# Fitting an antibody to a dihydrolipoamide succinyltransferase

An aspartate on a target loop stood out at this site, with side chains from both antibody chains gathered around it. It belonged to the E2 component of 2-oxoglutarate dehydrogenase (dihydrolipoamide succinyltransferase) from Alicyclobacillaceae. Every structure and change in binding we will discuss was predicted, not measured.

Our target: MDVKLPQLGDTVQECLVTSWLKQIGDSVTEGDGLLEVTTDKVTIEVPAEHSGILKEQFVKVGDRVLTDQLIARIESLI

Our starting Fv: VH: QVQLVESGGGLVKPGGSLRLSCAASGFTFSNYYMTWIRQAPGQGLEWVSYIYTGGGSTYYADSVKGRFTISRDNAKNSLFLQMNSLRVEDTAVYYCARRDLLQDLNVWGQGTTVTVSS VL: DIQMTQSPSSLSASVGDRVTITCRASQSNVTNLNWYQQKPGKAPKLLIYAASRLYSGVPSRFSGSGSGTDFTLTISSLQPEDFATYYCQQYSFSPPWTFGQGTRLEIK

Folding the sequences together gives this model.
């Protein structure tokens, strides 16, 4: 399952990655905080939309990320 | 222009069913979370249901769990609420709203009225 | 679930008054709090997000403050168009997201 950055706010087109809340190999439950980002000095947790194992992180701390950009891949186990 | 328009409300007997629709326009629907919120006559706002951008995960208030089903069709820019086993206490104006992570419920529809009465 | 309790339930005020409405969370970890305005027969409109951020197009006489359990909406100089019902709402990345019961602001 590909994870893309959802819309953060009406006029927000990009954000800065400040932290990963899950690491590659971690079990992820839908609703868990996956990624921490900042925009306009507000810190936002991006939730996982699917349960599974975090397989890939396509962005790193310090990266600028756009709305709808691919950020992660989660593999469903069952 | 950014717009949400609800439809499908009406009068129904207890135990009946209705399906609400919400048509979205003026924004990239598939990038937003969507929610249903209701307001009984003379009462406050109550969150009803929530759906993620891809439609894979859904959440419900305890008062409607097992009776209501939220769904979306991103190709048609549409949100739905299937309401089964309706009760008098489900009588309300039902709003759809789009949710983003920073501002939460920044755009609401005009609402559609559901009346559950014998 | 986080319960949100608004105070007062209603109040009367005159044009030009400073008005304060409070919202208390049942848990101390609420950082994402919105304020909405609703006029009769209309959908709610967002005023304040993230406790203190003014939504686009909202007059600067509206302000929000607070953290943890106690949050405040302030109208610095009440205008005729501000007579409405006001709701707070807590939100996080997962449900449930809960509303306060509302505060009716009426003309004196």
């Amino acid at each position: 399952m590909d994870v893309k950055l959802p819309q953060l706010g009406d006029t927000v087109q990009e954000c800065l990655v400040t932290s990963w809340l899950k690491q590659i190999g971690d079990s992820v439950t839908e609703g868990d905080g996956l990624l921490e980002v900042t925009t306009d000095k507000v810190t936002i947790e991006v939730p996982a939309e699917h349960s599974g194992i975090l397989k890939e992180q396509f962005v790193k701390v310090g990266d600028r990320v756009l709305t709808d950009q691919l950020i992660a891949r989660i593999e469903s186990l069952i | 222009q950014v717009q949400l328009v609800e439809s499908g409300g009406g009068l129904v007997k207890p135990g009946g069913s209705l399906r609400l629709s919400c048509a979205a326009s003026g924004f990239t629907f598939s990038n937003y979370y969507m929610t249903w919120i209701r307001q009984a006559p003379g009462q406050g706002l109550e969150w009803v249901s929530y759906i993620y951008t891809g439609g894979g995960s859904t959440y419900y208030a305890d008062s409607v769990k097992g009776r209501f089903t939220i769904s979306r069709d991103n190709a048609k820019n549409s949100l739905f609420l299937q309401m089964n086993s309706l009760r008098v206490e489900d009588t309300a104006v039902y709003y759809c709203a789009r949710r983003d992570l920073l501002q939460d419920l920044n755009v609401w529809g005009q609402g559609t009225t559901v009346t559950v009465s014998s | 679930d986080i319960q949100m309790t608004q105070s007062p339930s209603s109040l009367s005020a005159s044009v030009g008054d400073r008005v304060t409405i409070t919202c208390r969370a049942s848990q101390s970890n609420v950082t994402n709090l919105n304020w909405y305005q609703q006029k009769p027969g209309k959908a709610p409109k967002l005023l304040i997000y993230a406790a203190s951020r003014l939504y686009s197009g909202v007059p600067s006489r509206f302000s929000g403050s607070g953290s943890g359990t106690d949050f405040t909406l302030t109208i610095s100089s009440l205008q005729p168009e501000d007579f409405a019902t006001y709701y707070c709402q807590q939100y996080s990345f997962s449900p449930p997201w809960t509303f306060g019961q509302g505060t009716r602001l009426e003309i004196k």

With each chain numbered sequentially, that aspartate was target D10. Heavy-chain R98 formed a salt bridge with it, while heavy-chain N106 and light-chain Y55 supplied hydrogen bonds. Elsewhere, CDR-H3 leucines covered a hydrophobic patch and CDR-H2 gripped target E49.

## 1. Heavy-chain D100E

We began with heavy-chain D100, which lay against target Q7, L8 and G9, near the like charge of D10. The model suggested that D100E left affinity far lower. No reliable pose emerged, but a longer acid may have crowded the loop while preserving the repulsion.

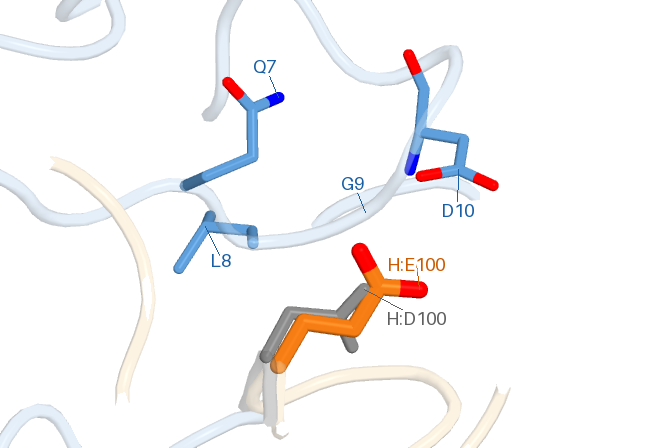
Heavy-chain D100E beside target Q7 through D10, with the old side chain gray, the new one orange and the target blue. These views use one predicted model apiece and draw its polar contacts as dashes; some don't hold up in repeat predictions, and the text doesn't count them.

## 2. Heavy-chain N31S+D100V+Q103R+N106D

Besides D100, this candidate replaced heavy-chain N31, which touched target Q7 and T67, and heavy-chain Q103 and N106, both hydrogen-bonded to target D10. Modeling indicated that the combination greatly loosened binding versus the working design. The antibody could not be placed confidently. Another acid facing D10 was a plausible culprit, though no mutation was isolated.

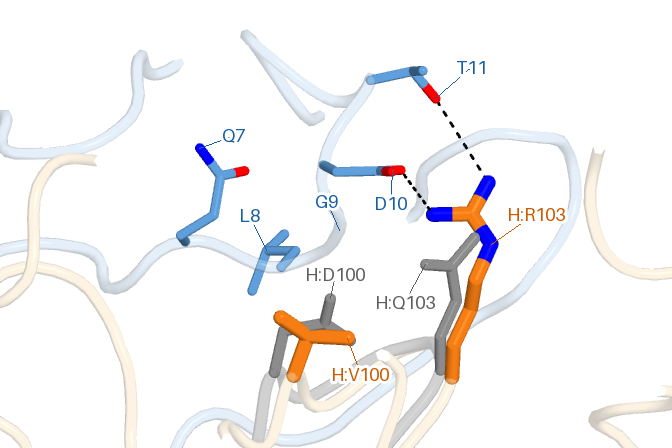
Heavy-chain D100V+Q103R near target Q7 through T11.

## 3. Heavy-chain L101Y+Q103N

Heavy-chain L101 nestled among target P6, L8, I44, V46 and P47, while heavy-chain Q103 reached the target D10 backbone. Following L101Y+Q103N, the antibody was expected to bind much less tightly. Its pose was uncertain: perhaps tyrosine overfilled the patch, or asparagine fell short.

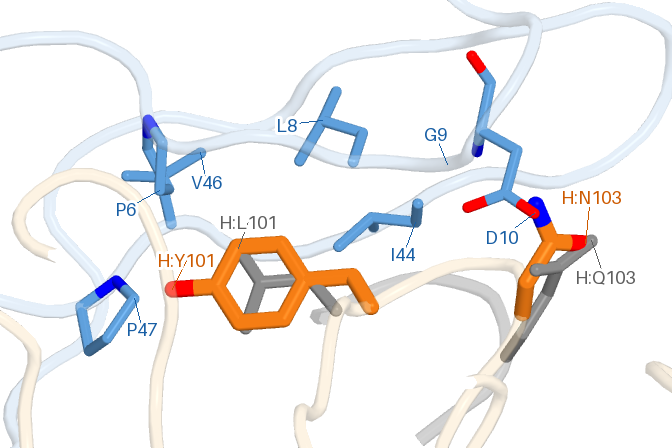
Heavy-chain L101Y+Q103N with target P6, L8, D10, I44, V46 and P47.

## 4. Heavy-chain D100N

Now consider removing the charge from heavy-chain D100, beside target D10. With D100N adopted, the target was predicted to be held about equally tightly. Asparagine kept the packing and hydrogen-bonded to D10, as did heavy-chain Y32, but light-chain Y55 lost its packing there. These shifts may have canceled, and the starting sequence remained our working design.

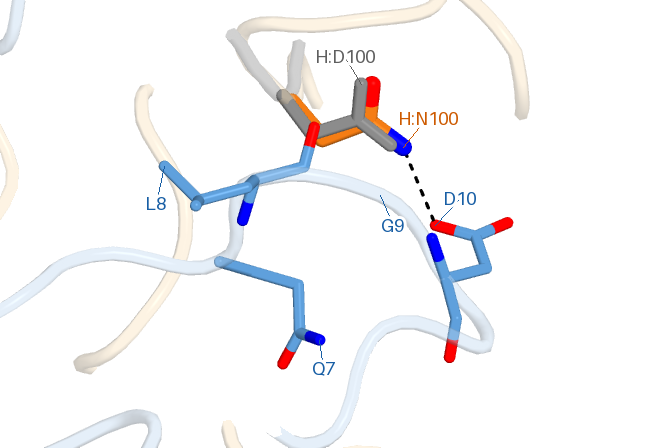
Heavy-chain D100N against target Q7, L8, G9 and D10.

## 5. Heavy-chain N31Y+Y32P+L101W + light-chain F93L

Heavy-chain N31 and Y32 met target Q7, heavy-chain L101 filled the hydrophobic patch, and light-chain F93 grazed target G31, G33 and E45. Think of this set as a large predicted downgrade. It gave no trustworthy pose. Tryptophan may have been too bulky, or proline may have distorted CDR-H1.

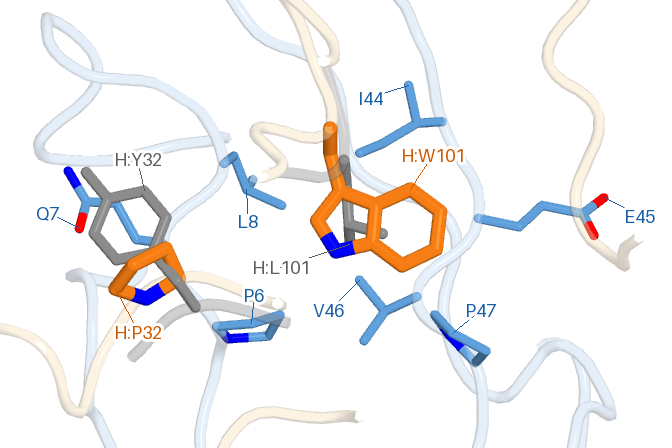
Heavy-chain L101W+Y32P near target P6 through L8 and I44 through P47.

## 6. Heavy-chain Y33E

Heavy-chain Y33, in CDR-H1, rested on target P6. According to the model, Y33E left affinity far below that of the working design. No dependable structure resulted, but aromatic rings pack well against proline, and glutamate probably could not fill that role.

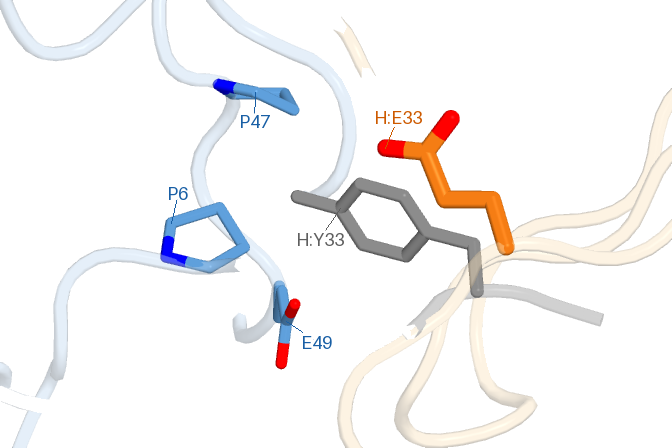
Heavy-chain Y33E with target P6, P47 and E49.

## 7. Light-chain F93L

Here light-chain F93, in CDR-L3, changed alone, having only brushed target G31, G33 and E45. The modeled complex suggested that F93L tightened binding. Leucine settled against target E45 and P47, where its smaller, branched shape apparently fitted better than a flat ring. This became the working design.

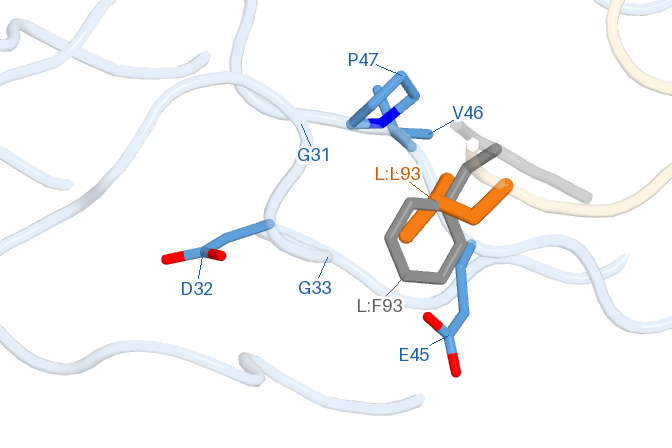
Light-chain F93L near target G31 through G33 and E45 through P47.

## 8. Light-chain R53N

Light-chain R53, in CDR-L2, hydrogen-bonded to the target D40 backbone and leaned on V42. After R53N, the antibody was expected to bind about as tightly as before. Asparagine merely skimmed target K41 and V42, but heavy-chain L102 shifted its packing toward target L8, V12 and T39, perhaps compensating. Arginine stayed.

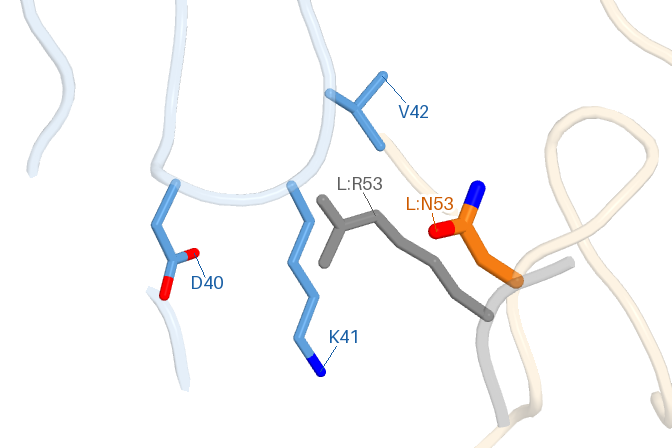
Light-chain R53N beside target D40, K41 and V42.

## 9. Heavy-chain G54S+D100T + light-chain T31S+L93F

Heavy-chain G54 bonded through its backbone to target E49, and heavy-chain D100 lay along target Q7 through G9, now bonding to the D10 backbone. Light-chain T31 had no lasting contact, while light-chain L93 touched target E45 and P47. With these mutations adopted, the target was predicted to be held more tightly, and all were carried forward.

Heavy-chain S54 added hydrogen bonds to target E49 and H50. Heavy-chain T100 kept its packing and bonded to the target L8 backbone, whereas light-chain F93 lost target P47. The new hydroxyls and the removed charge plausibly helped, but we cannot divide the credit.

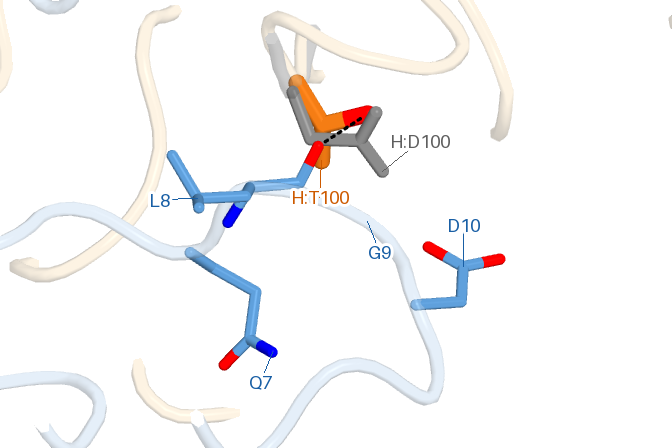
Heavy-chain D100T along target Q7 through D10.

## 10. Heavy-chain Y52K

Heavy-chain Y52, in CDR-H2, lay against target E49. Think of Y52K as a steep downgrade in predicted binding. No convincing pose remained. Although lysine offered a charge complementary to the glutamate, the ring's packing probably mattered more.

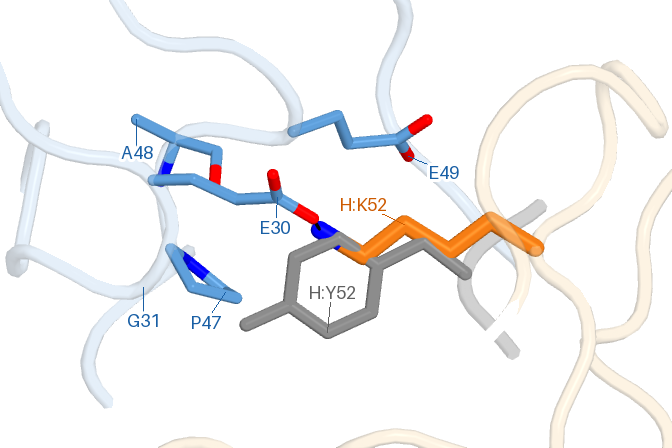
Heavy-chain Y52K with target E30, P47 and E49.

## 11. Heavy-chain G56S + light-chain F93L

Heavy-chain G56 hardly reached target E30, E49 and H50, and light-chain F93 rested on target E45. The model suggested that this pair left affinity higher, making it the working design.

Serine hydrogen-bonded to the target E49 backbone and to H50, which heavy-chain S54 released. Leucine regained target P47. Its earlier solo result suggested that leucine contributed, while serine's share remained unknown.

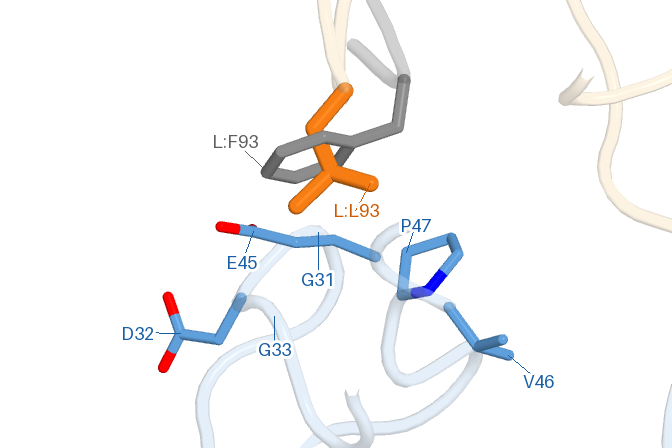
Light-chain F93L with target G31 through G33, E45 and P47.

## 12. Heavy-chain S56N

Heavy-chain S56 now bonded to target E49 and H50. The modeled complex suggested that S56N left binding essentially unchanged. Asparagine traded those bonds for packing against H50, and heavy-chain Y52 picked up target P47, possibly an even exchange. Serine was retained.

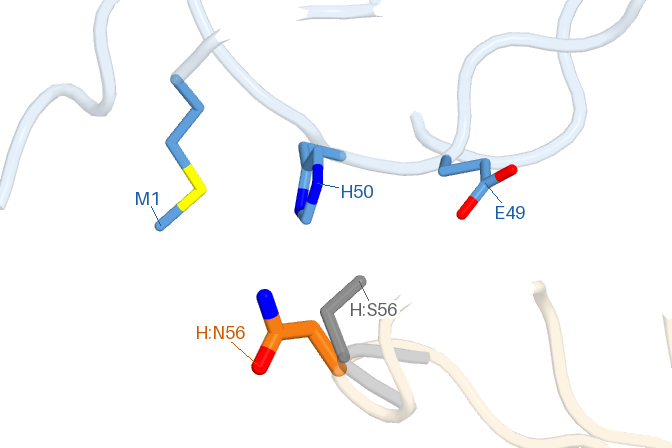
Heavy-chain S56N near target M1, E49 and H50.

## 13. Light-chain R53N+Y55F

At this point light-chain R53 leaned on target V42, and light-chain Y55 hydrogen-bonded to target D10. Following R53N+Y55F, the antibody was expected to bind less tightly. Asparagine found no stable partner, and phenylalanine scarcely reached D10. Since R53N alone had been neutral in an earlier design, the missing hydroxyl was the likelier cause.

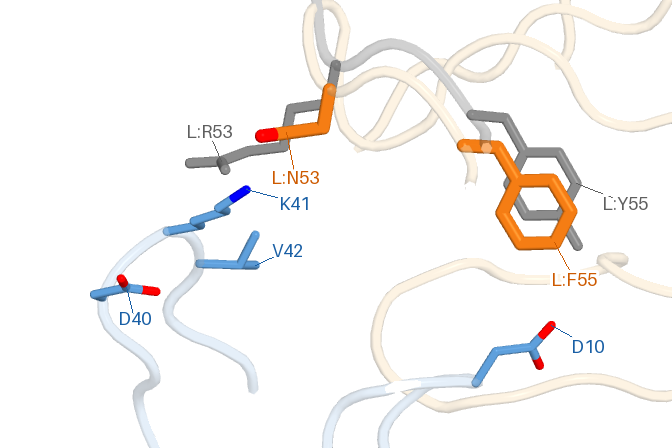
Light-chain R53N+Y55F with target D10 and D40 through V42.

## 14. Heavy-chain Y33L

We returned to heavy-chain Y33, still on target P6. With Y33L adopted, the target was predicted to be held far more weakly. Leucine still touched P6, but heavy-chain T53 lost packing and a backbone hydrogen bond with target E49, and heavy-chain N31 left target D68. The ring may therefore have braced neighboring contacts too.

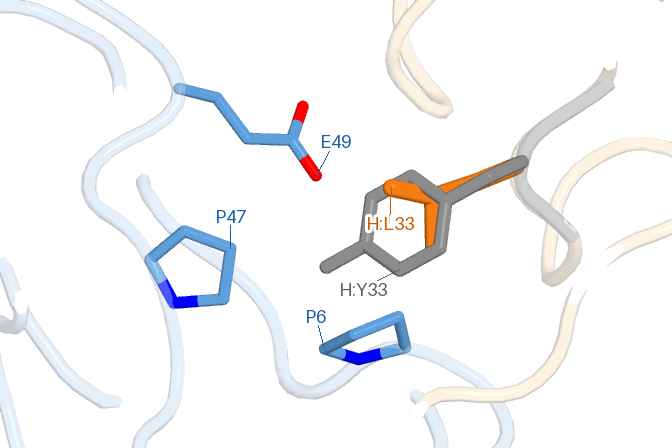
Heavy-chain Y33L beside target P6, P47 and E49.

## 15. Heavy-chain Y52R + light-chain R53N

Heavy-chain Y52 lay on target E49, and light-chain R53 on target V42. Think of this pair as a computed downgrade. The new arginine formed a salt bridge with target E30 and touched P47 and E49, while asparagine grazed target K41. However, heavy-chain T53 and S57 each lost contact they had made with target E49, by packing and by hydrogen bonding respectively. As with lysine, charge seemed a poor substitute for the ring.

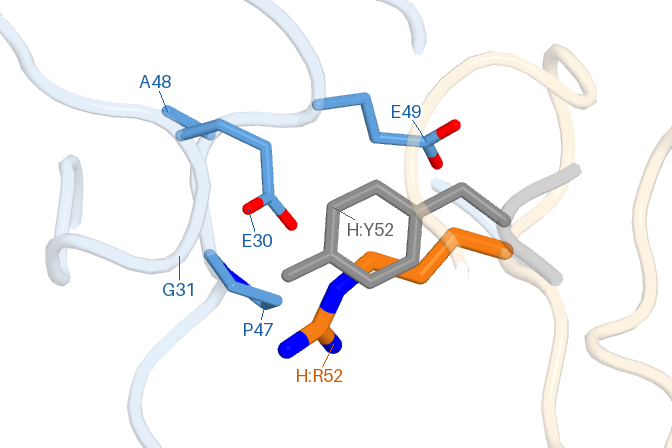
Heavy-chain Y52R among target E30, P47 and E49.

## What this target asked of a binder

Candidate 11 was the best overall, with a confidently modeled interface and far better predicted binding than the start. It carried heavy-chain G54S+G56S+D100T and light-chain T31S+F93L.

Its sequence: VH: QVQLVESGGGLVKPGGSLRLSCAASGFTFSNYYMTWIRQAPGQGLEWVSYIYTSGSSTYYADSVKGRFTISRDNAKNSLFLQMNSLRVEDTAVYYCARRTLLQDLNVWGQGTTVTVSS VL: DIQMTQSPSSLSASVGDRVTITCRASQSNVSNLNWYQQKPGKAPKLLIYAASRLYSGVPSRFSGSGSGTDFTLTISSLQPEDFATYYCQQYSLSPPWTFGQGTRLEIK

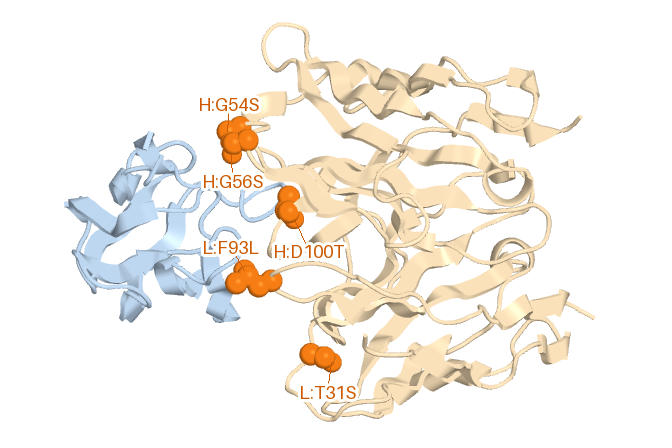
The final complex, with the target pale blue, the antibody pale orange and side chains that differ from the start as orange spheres.

So what should you take home? The predictions favored leucines at heavy-chain 101 and 102, bonding to the target L8 backbone and covering the hydrophobic strand, with another at light-chain 93 against target P47. They favored tyrosines at heavy-chain 33 and 52, on target P6 and E49.

Around target D10, the best model kept heavy-chain R98, Q103 and N106 and the hydroxyl of light-chain Y55. Small hydroxyl-bearing residues suited heavy-chain 54, 56 and 100, though they arrived only in combinations. Light-chain 53 and heavy-chain 56 each tolerated asparagine.

The predictions argued against replacing those tyrosines, even with a complementary charge, and against lengthening the acid at heavy-chain 100. Less directly, they warned against bulky aromatics at heavy-chain 101 and a new acid facing target D10.